# Substitutions in a minibinder against an archaeal GIY-YIG nuclease family protein

The target was a GIY-YIG nuclease family protein from Archaea. The site lay mainly toward its C-terminal end, where a helix, neighbouring strands and loops presented hydrophobic side chains bordered by charged ones.

Target sequence: MDVMVEDDSYLGSLRGVYVLVLRFLKDVAVRVGSLGEVRFNFGYYGYVGSGMGRGASSLFGRIRRHLSNSKLIFWHIDYVTSLDEVKVAAVFFAESGTRLEHAVSKALKAVGAIVVRGFGSSDCDEGCGGHMFFIGNSLEEAFSTIFNAFKKLGIESKVLSFPKEAW

The starting design was an 80-residue minibinder: DLKEMLMERFGIPEEEAEKKAEKMKNLPKEPNEVIEAMLKLAKELRAEGKKRGMSEEELERNMIELFYFATAEIAALILQ

Here is the predicted structure of the unmutated complex.
Amino acid sequence: MDVMVEDDSYLGSLRGVYVLVLRFLKDVAVRVGSLGEVRFNFGYYGYVGSGMGRGASSLFGRIRRHLSNSKLIFWHIDYVTSLDEVKVAAVFFAESGTRLEHAVSKALKAVGAIVVRGFGSSDCDEGCGGHMFFIGNSLEEAFSTIFNAFKKLGIESKVLSFPKEAW
Amino acid sequence: DLKEMLMERFGIPEEEAEKKAEKMKNLPKEPNEVIEAMLKLAKELRAEGKKRGMSEEELERNMIELFYFATAEIAALILQ
């Protein structure tokens, strides 16, 4: 993954939307910047993002950053991914020349995912409420939720799983 | 590998385990069909694991490994 997202590489030029599948190994409460204390339940959450630039700002550049062992905290998601109780279990992604993270967030809400209001949503107006969602109690439920959201949008997504990182 | 996981953890007979593993290896390259096949297999194996008395934690660990094995070969195809 790390060597595949340099600015001049094919993968470092791909743009699109992704959903990180996060496994919470127990209930946690975490301070998330200006949101204050946010509570997360044991189970699976989906975080929706996009990479519309090149290199570090590309689709895989952003995914790579979320998988990094770096503890640098800039975004709401960084407070969460830095926790030992949280593992990245998988990532769904789709190539797109247009920004789709709000559409995917809306679709997740429409298929029943439960939004963590205000999380990662500085640009999210009406309709999505945030970019972090509870998506299920099991991996297949979480995958099914995300799959159904992408199907609702008519988008074919791809998925990578990281089993050792998820438990 | 997937065949061994099916035999050792779920007690599936070798011939059936080989057929299931081959089916996953030869999945269509359309992404939606891949994900549908993964979800179908996971559902079948969760049911089998429950019959064998697996705990919810044990079932979840096995589902995570199943999805890893299923996506590793597909990831190579997708990234090429």
């Amino acid at each position: 993954m790390d060597v595949m997202v340099e600015d001049d590489s094919y993968l470092g030029s791909l743009r699109g939307v992704y959903v990180l599948v996060l496994r919470f190994l127990k209930d946690v409460a975490v301070r998330v910047g200006s949101l204050g204390e946010v509570r997360f339940n044991f189970g699976y959450y989906g975080y929706v993002g996009s990479g519309m630039g090149r290199g570090a700002s590309s689709l895989f550049g952003r995914i790579r950053r979320h998988l990094s062992n770096s503890k640098l905290i800039f975004w709401h998601i960084d407070y969460v991914t830095s926790l030992d109780e949280v593992k990245v279990a998988a990532v769904f992604f789709a190539e797109s020349g247009t920004r789709l993270e709000h559409a995917v967030s809306k679709a997740l809400k429409a298929v029943g995912a439960i939004v963590v209001r205000g999380f990662g949503s500085s640009d999210c107006d009406e309709g999505c409420g945030g970019h972090m969602f509870f998506i299920g109690n099991s991996l297949e439920e979480a995958f099914s939720t995300i799959f159904n959201a992408f199907k609702k949008l008519g988008i074919e997504s791809k998925v990578l799983s990281f089993p050792k990182e998820a438990w | 590998d997937l065949k061994e996981m099916l035999m050792e953890r779920f007690g599936i007979p070798e011939e059936e385990a080989e057929k299931k593993a081959e089916k996953m290896k030869n999945l269509p390259k359309e992404p939606n069909e891949v994900i549908e096949a993964m979800l179908k297999l996971a559902k079948e194996l969760r049911a089998e694991g429950k019959k064998r008395g697996m705990s919810e934690e044990e079932l979840e660990r096995n589902m995570i490994e199943l999805f890893y094995f299923a996506t590793a070969e597909i990831a190579a195809l997708i990234l090429q």

All structures and binding outcomes described here were estimated by computation, and none was measured experimentally.

The starting binder approached the target through its third and fourth helices. From helix 3, Asn32, Ile35 and Glu36 gathered around target Phe147, and Arg46 formed a salt bridge with target Glu140. From helix 4, Glu60 hydrogen-bonded to target Tyr44, and Phe67 rested against target Leu139, Glu140 and Phe143. Each variant was built on, and compared with, the best design so far, termed the reference.

## Leu39Ala + Tyr68Met

The predicted change in binding for Leu39Ala + Tyr68Met was a large decrease. In the starting design, binder Leu39 in helix 3 lay against target Glu140 and Ser144, while binder Tyr68 in helix 4 met target Pro163. The variant could not be placed reliably on the target, so its contacts were unknown. Alanine removes most of leucine's bulk and methionine replaces a rigid ring with a flexible chain, so either could have loosened the packing. The starting design remained the reference.

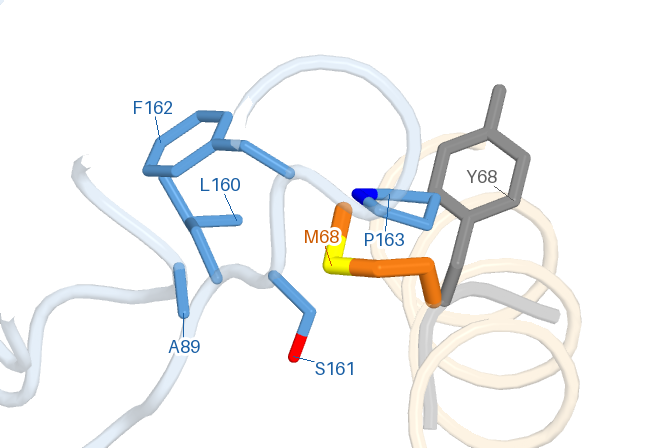
Tyr68Met overlaid on the earlier pose, with the old side chain in gray, the new one in orange and target residues, including Ser161, Phe162 and Pro163, in blue. Dashes in these pictures mark polar contacts in a single prediction; the description keeps to bonds found in a majority of the models.

## Glu60Ser

Binding was evaluated for Glu60Ser, which was predicted to weaken it. Binder Glu60 had touched target Tyr44 and Ser138 and formed hydrogen bonds with target Tyr44 and the Leu139 backbone. No dependable pose emerged for the variant. Serine can also hydrogen-bond, but it was probably too short to reach the partners of the glutamate carboxylate. The substitution was discarded.

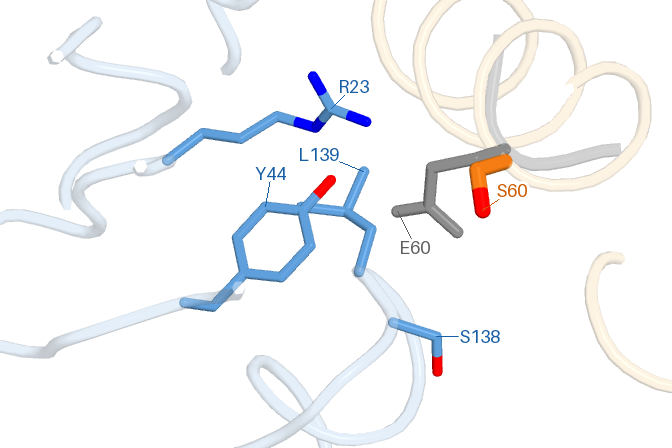
Glu60Ser overlaid on the earlier pose, beside target Arg23, Tyr44, Ser138 and Leu139.

## Ile35Ala + Ala75Gly

With Ile35Ala + Ala75Gly in place, the target was predicted to be engaged less well than by the reference. Binder Ile35 had leaned on the ring of target Phe147, whereas binder Ala75, late in helix 4, only grazed target Leu160. The variant's placement was uncertain. Truncating the isoleucine may have removed useful hydrophobic contact, and glycine may have destabilised the helix, but these effects were not separated. Neither substitution was kept.

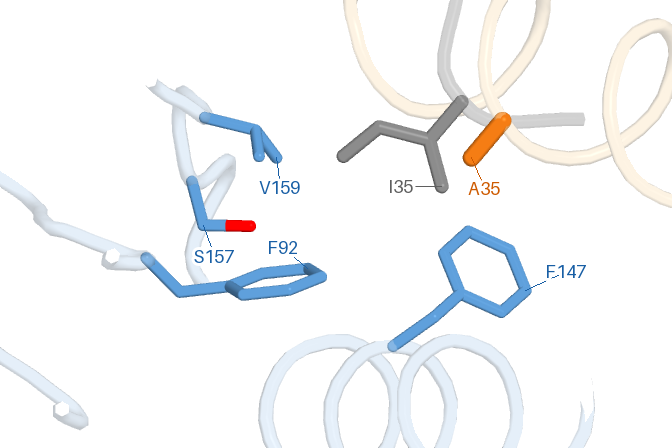
Ile35Ala with target Phe92, Phe147, Ser157 and Val159.

## Asn32Leu + Tyr68Lys

The computed binding outcome for Asn32Leu + Tyr68Lys, relative to the reference, was a large loss. Binder Asn32, early in helix 3, had contacted target Phe147 and Glu156, and binder Tyr68 had contacted target Pro163. The new complex was too uncertain to interpret. Leucine lacks asparagine's hydrogen-bonding amide, and lysine would bring positive charge toward the region of target Lys164, so either might have been unfavourable. The reference was unchanged.

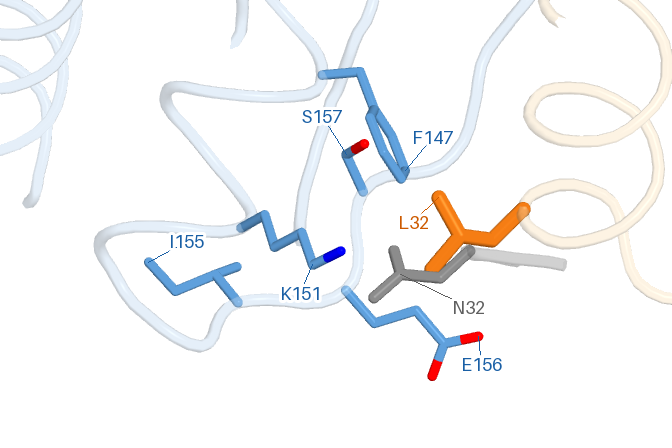
Asn32Leu with target Phe147, Lys151, Ile155, Glu156 and Ser157.

## Glu60Ala + Phe67Tyr

For Glu60Ala + Phe67Tyr, predicted binding decreased. Although no reliable arrangement was obtained, an alanine side chain could not have reproduced the hydrogen bonds from binder Glu60 to target Tyr44 and Leu139. Tyrosine also added a hydroxyl to the ring that had lain against target Leu139, Glu140 and Phe143, where burying a polar group could be costly. The result was consistent with Glu60Ser but left the effect of tyrosine unresolved. The pair was dropped.

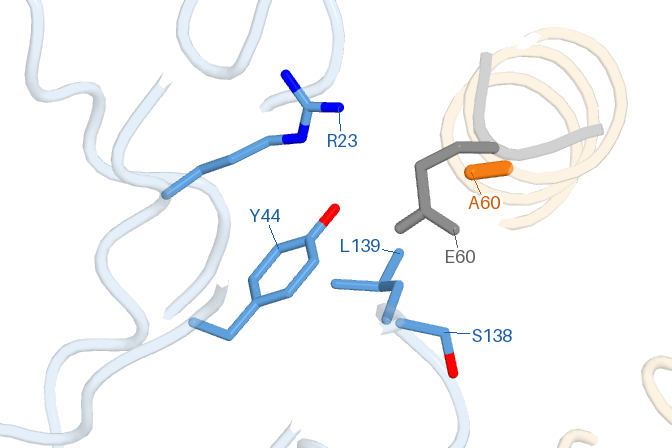
Glu60Ala superimposed on the earlier pose, near target Arg23, Tyr44, Ser138 and Leu139.

## Leu39Ile + Tyr68Phe

Evaluation of Leu39Ile + Tyr68Phe indicated that the pair helped predicted binding. Where binder Leu39 had met target Glu140 and Ser144, Ile39 met target Phe143, Ser144 and Phe147. Binder Phe68 kept the tyrosine's contact with target Pro163 and extended it to Ser161 and Phe162. Elsewhere, binder Asn32 gained a hydrogen bond to the backbone of target Ser157, while packing was lost between binder Met38 and target Phe143 and between binder Leu79 and target Leu11.

The β-branched isoleucine appeared to suit the aromatic face of the target helix, and removing the hydroxyl may have let the ring at position 68 settle closer. Neither could be credited alone. This variant became the reference.

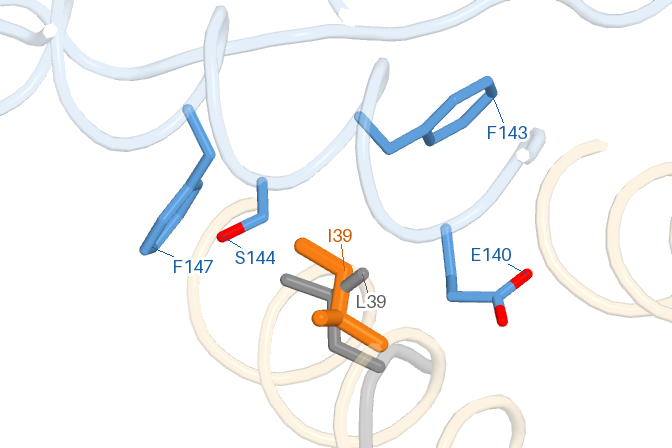
Leu39Ile with target Glu140, Phe143, Ser144 and Phe147.

## Arg61Glu + Phe68Asp

With Arg61Glu + Phe68Asp, the binder was predicted to engage the target better than the reference did. Binder Arg61 in helix 4 had no persistent partner in the reference, whereas Glu61 formed salt bridges with target Arg23 and Lys164. Binder Asp68 gave up the ring's packing against target Ser161 and Phe162, but hydrogen-bonded to Ser161 and still touched Pro163. Both substitutions made helix 4 more negative, which plausibly complemented this basic edge of the site. They were carried forward together in the new reference.

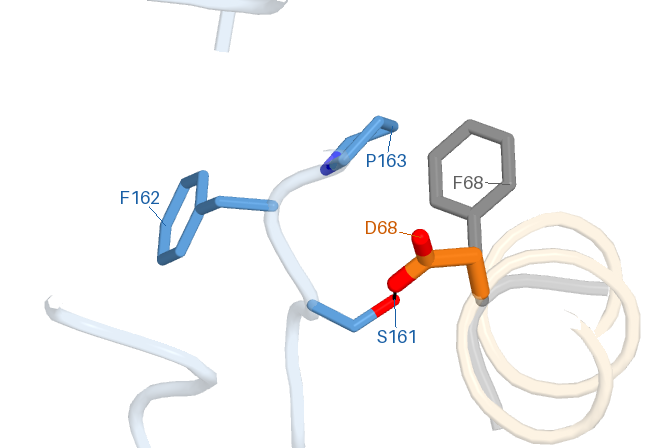
Phe68Asp with target Ser161, Phe162 and Pro163.

## Met38Gln + Phe67Ile

Against the reference, Met38Gln + Phe67Ile gave a large loss in modelled binding. Binder position 38 in helix 3 only brushed target Phe143, whether it held methionine or glutamine. Binder Ile67 still contacted target Leu139 and Phe143, but lacked the packing against target Glu140 and the backbone hydrogen bond to target Ser161 seen with Phe67. Binder Thr71 gained contact with target Leu160. The contacts suggested that isoleucine filled this surface less well than a flat ring, although a polar glutamine at position 38 may also have contributed. The variant was not retained.

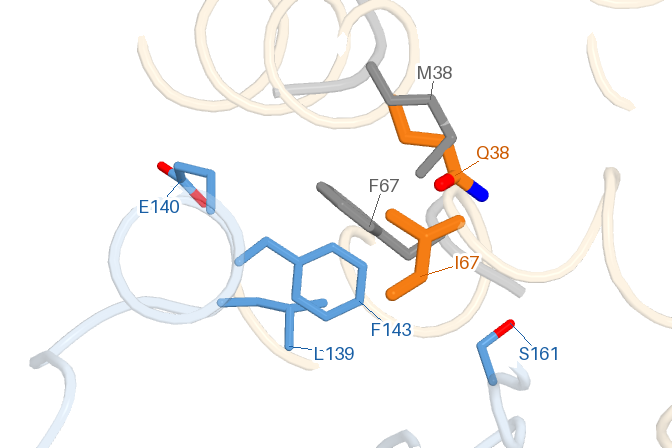
Phe67Ile and Met38Gln with target Leu139, Glu140, Phe143 and Ser161.

## Pro31Gln + Lys43Arg

The computed effect of Pro31Gln + Lys43Arg on binding was a large decrease. In helix 3 of the reference, Pro31 lightly touched target Glu156 and Ser157, and Lys43 lightly touched target Glu140 and Ser144. The variant adopted a different pose, in which neither new residue held a lasting contact. Such marginal contacts did not readily explain so large an effect, although proline may have helped shape the start of the helix. The reference was kept.

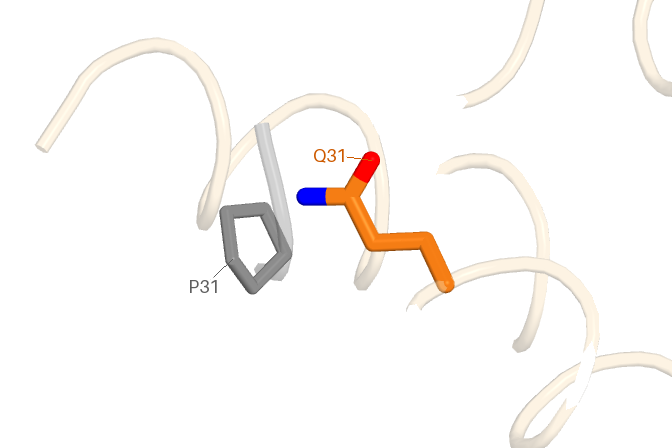
Pro31Gln with the old binder laid onto the new pose and no target residue close enough to draw.

## Ala47Glu + Ile64Glu

Binding was assessed for Ala47Glu + Ile64Glu, and the pair was predicted to hurt it. Binder position 47 in helix 3 had no regular target contact before or after. In helix 4, Glu64 preserved the isoleucine's contacts with target Arg23 and Leu139 and added a salt bridge to Arg23, but binder Glu61 lost its own bridge to that arginine. The ion pair thus seemed merely to have moved, at the likely cost of placing a charge beside a hydrophobic leucine. Neither substitution was adopted.

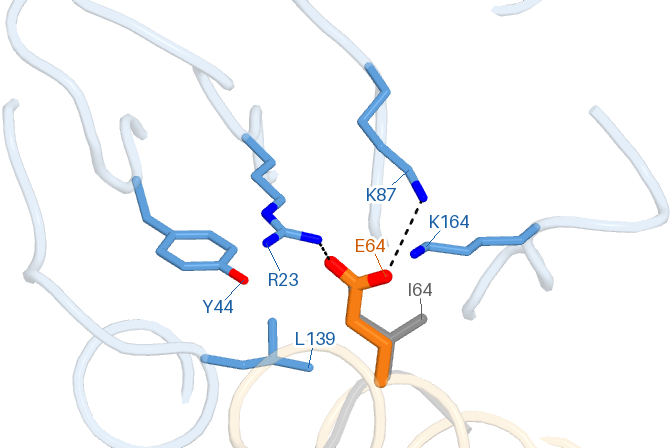
Ile64Glu with target Arg23, Tyr44, Lys87, Leu139 and Lys164.

## Arg46Pro + Glu60Ser

With Arg46Pro + Glu60Ser in place, predicted engagement was far worse than for the reference. The substitutions removed the side chains responsible for the salt bridge to target Glu140 and the hydrogen bonds to target Tyr44 and Leu139, and modelling did not settle on a trustworthy pose. Glu60Ser had already been unfavourable alone in the starting design. Proline, which lacks a backbone amide hydrogen, may additionally have distorted helix 3. The variant was set aside.

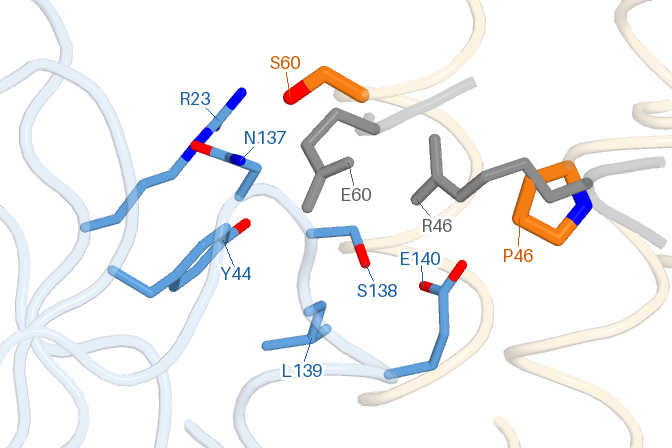
Glu60Ser and Arg46Pro overlaid on the earlier pose, with target residues including Tyr44, Ser138, Leu139 and Glu140.

## Pro31Gln + Asp68Gln

Compared with the reference, the predicted binding outcome for Pro31Gln + Asp68Gln was a loss. Unlike the lightly touching proline, binder Gln31 lay against target Glu156 and Lys158 and hydrogen-bonded through its backbone to Glu156. Binder Gln68 lost the aspartate's hydrogen bond to target Ser161 and its contact with target Pro163, and only skimmed target Ser161 and Lys164. The cost could have come from these weaker contacts or from removing the proline. Added contacts at one position did not ensure an overall gain, and the reference stood.

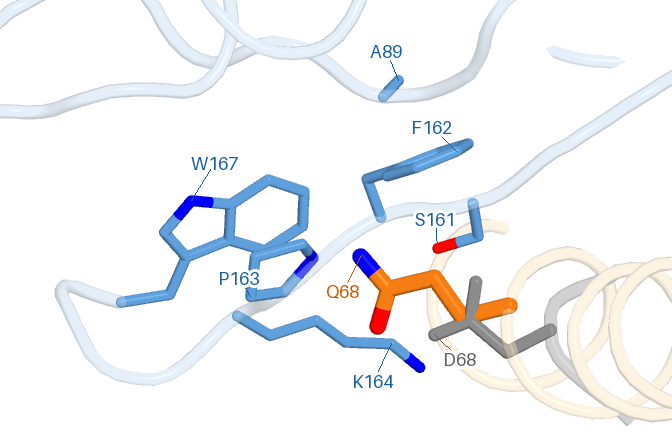
Asp68Gln with target residues including Ser161, Pro163 and Lys164.

## Ile12Val + Ala70Leu

The predicted change in binding for Ile12Val + Ala70Leu was an increase. Neither binder position 12, in a loop, nor position 70, in helix 4, made sustained contact with the target in either design, so the contacts did not explain the result. A smaller side chain at one position and a larger one at the other might have adjusted the binder's internal packing. The variant became the reference.

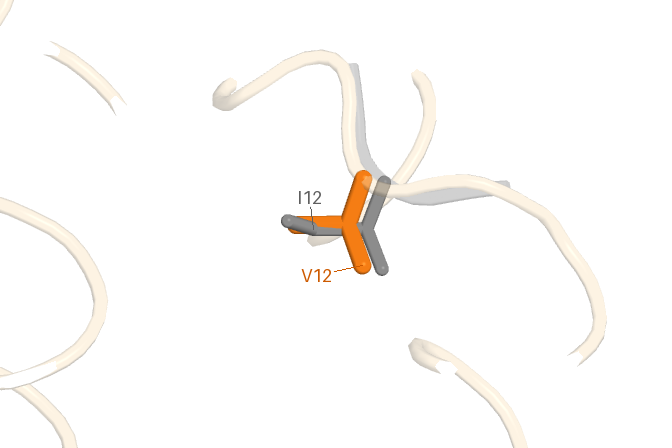
Ile12Val, with no target residue near enough to be shown.

## Met63Ile

Binding was evaluated for Met63Ile, which was predicted to help. Both methionine and isoleucine at this helix 4 position contacted target Leu139. Elsewhere, binder Asn32 regained a hydrogen bond to the backbone of target Ser157, binder Arg46 ceased packing against target Glu140 while keeping its salt bridge, and binder Glu60 came near the like charge of target Glu140. The less flexible isoleucine may have offered a better-defined hydrophobic surface or subtly reseated the helices. The substitution was carried into the reference.

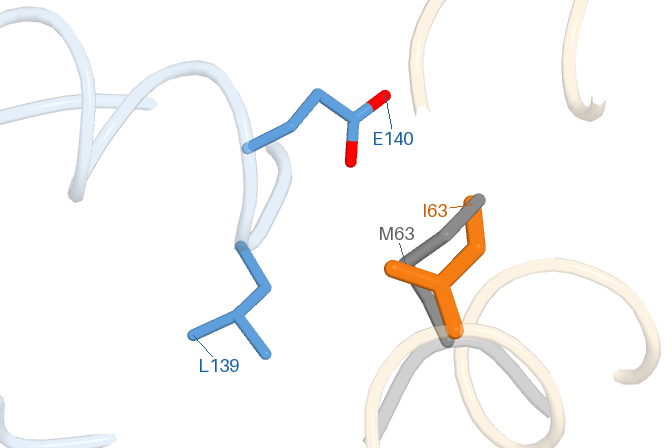
Met63Ile with target Leu139 and Glu140.

## Ala47Glu + Asp68Gln

With Ala47Glu + Asp68Gln in place, the target was predicted to be engaged about as well as by the reference. Binder position 47 again had no consistent target partner. Binder Gln68 rested against target Ser161 in place of the hydrogen bond made by Asp68. Unless Glu47 compensated indirectly, neither that bond nor the charge at position 68 appeared essential in this background. The reference was left as it was.

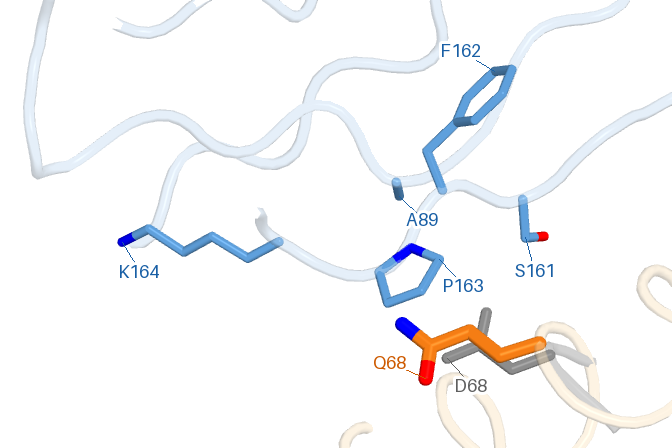
Asp68Gln with target Ala89, Ser161, Phe162, Pro163 and Lys164.

## Ile12Val + Leu39Ile + Arg61Glu + Met63Ile + Tyr68Asp + Ala70Leu

The best design overall was the reference obtained with Met63Ile, which carried these accumulated substitutions. It was predicted to bind far better than the starting design, and its interface was modelled with confidence.

Final sequence: DLKEMLMERFGVPEEEAEKKAEKMKNLPKEPNEVIEAMIKLAKELRAEGKKRGMSEEELEENIIELFDFLTAEIAALILQ

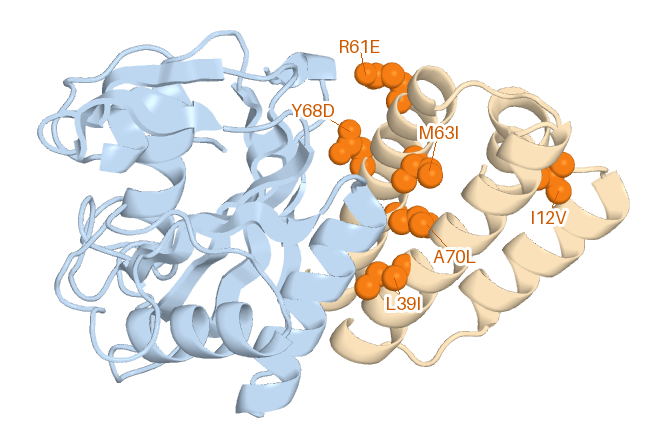
The final complex, with the target in pale blue, the binder in pale orange and side chains that differ from the start as orange spheres.

## What the predictions favoured at this site

The predictions favoured a hydrophobic centre over target Leu139, Phe143 and Phe147. In the final design, binder Ile35 and Ile39 covered target Phe147, binder Ile63 and Ile64 met target Leu139, and the aromatic ring of binder Phe67 spanned target Leu139 and Phe143.

Around this centre they favoured matched polar groups: binder Glu60 reaching target Tyr44 and the Leu139 backbone, binder Glu61 paired with target Arg23 and Lys164, binder Arg46 with target Glu140, and binder Asn32 with the backbone of target Ser157. Binder position 68, beside target Ser161, was more permissive, since phenylalanine and aspartate each appeared in an improved variant and glutamine was tolerated in one background.

The predictions argued against shortening binder Glu60. Variants also fared worse when they trimmed binder positions 35 or 39 to alanine, replaced Pro31 or Phe67, charged position 64, combined Leu32 with Lys68, or put proline at position 46. These latter cautions came from paired substitutions and were therefore less certain for any single position.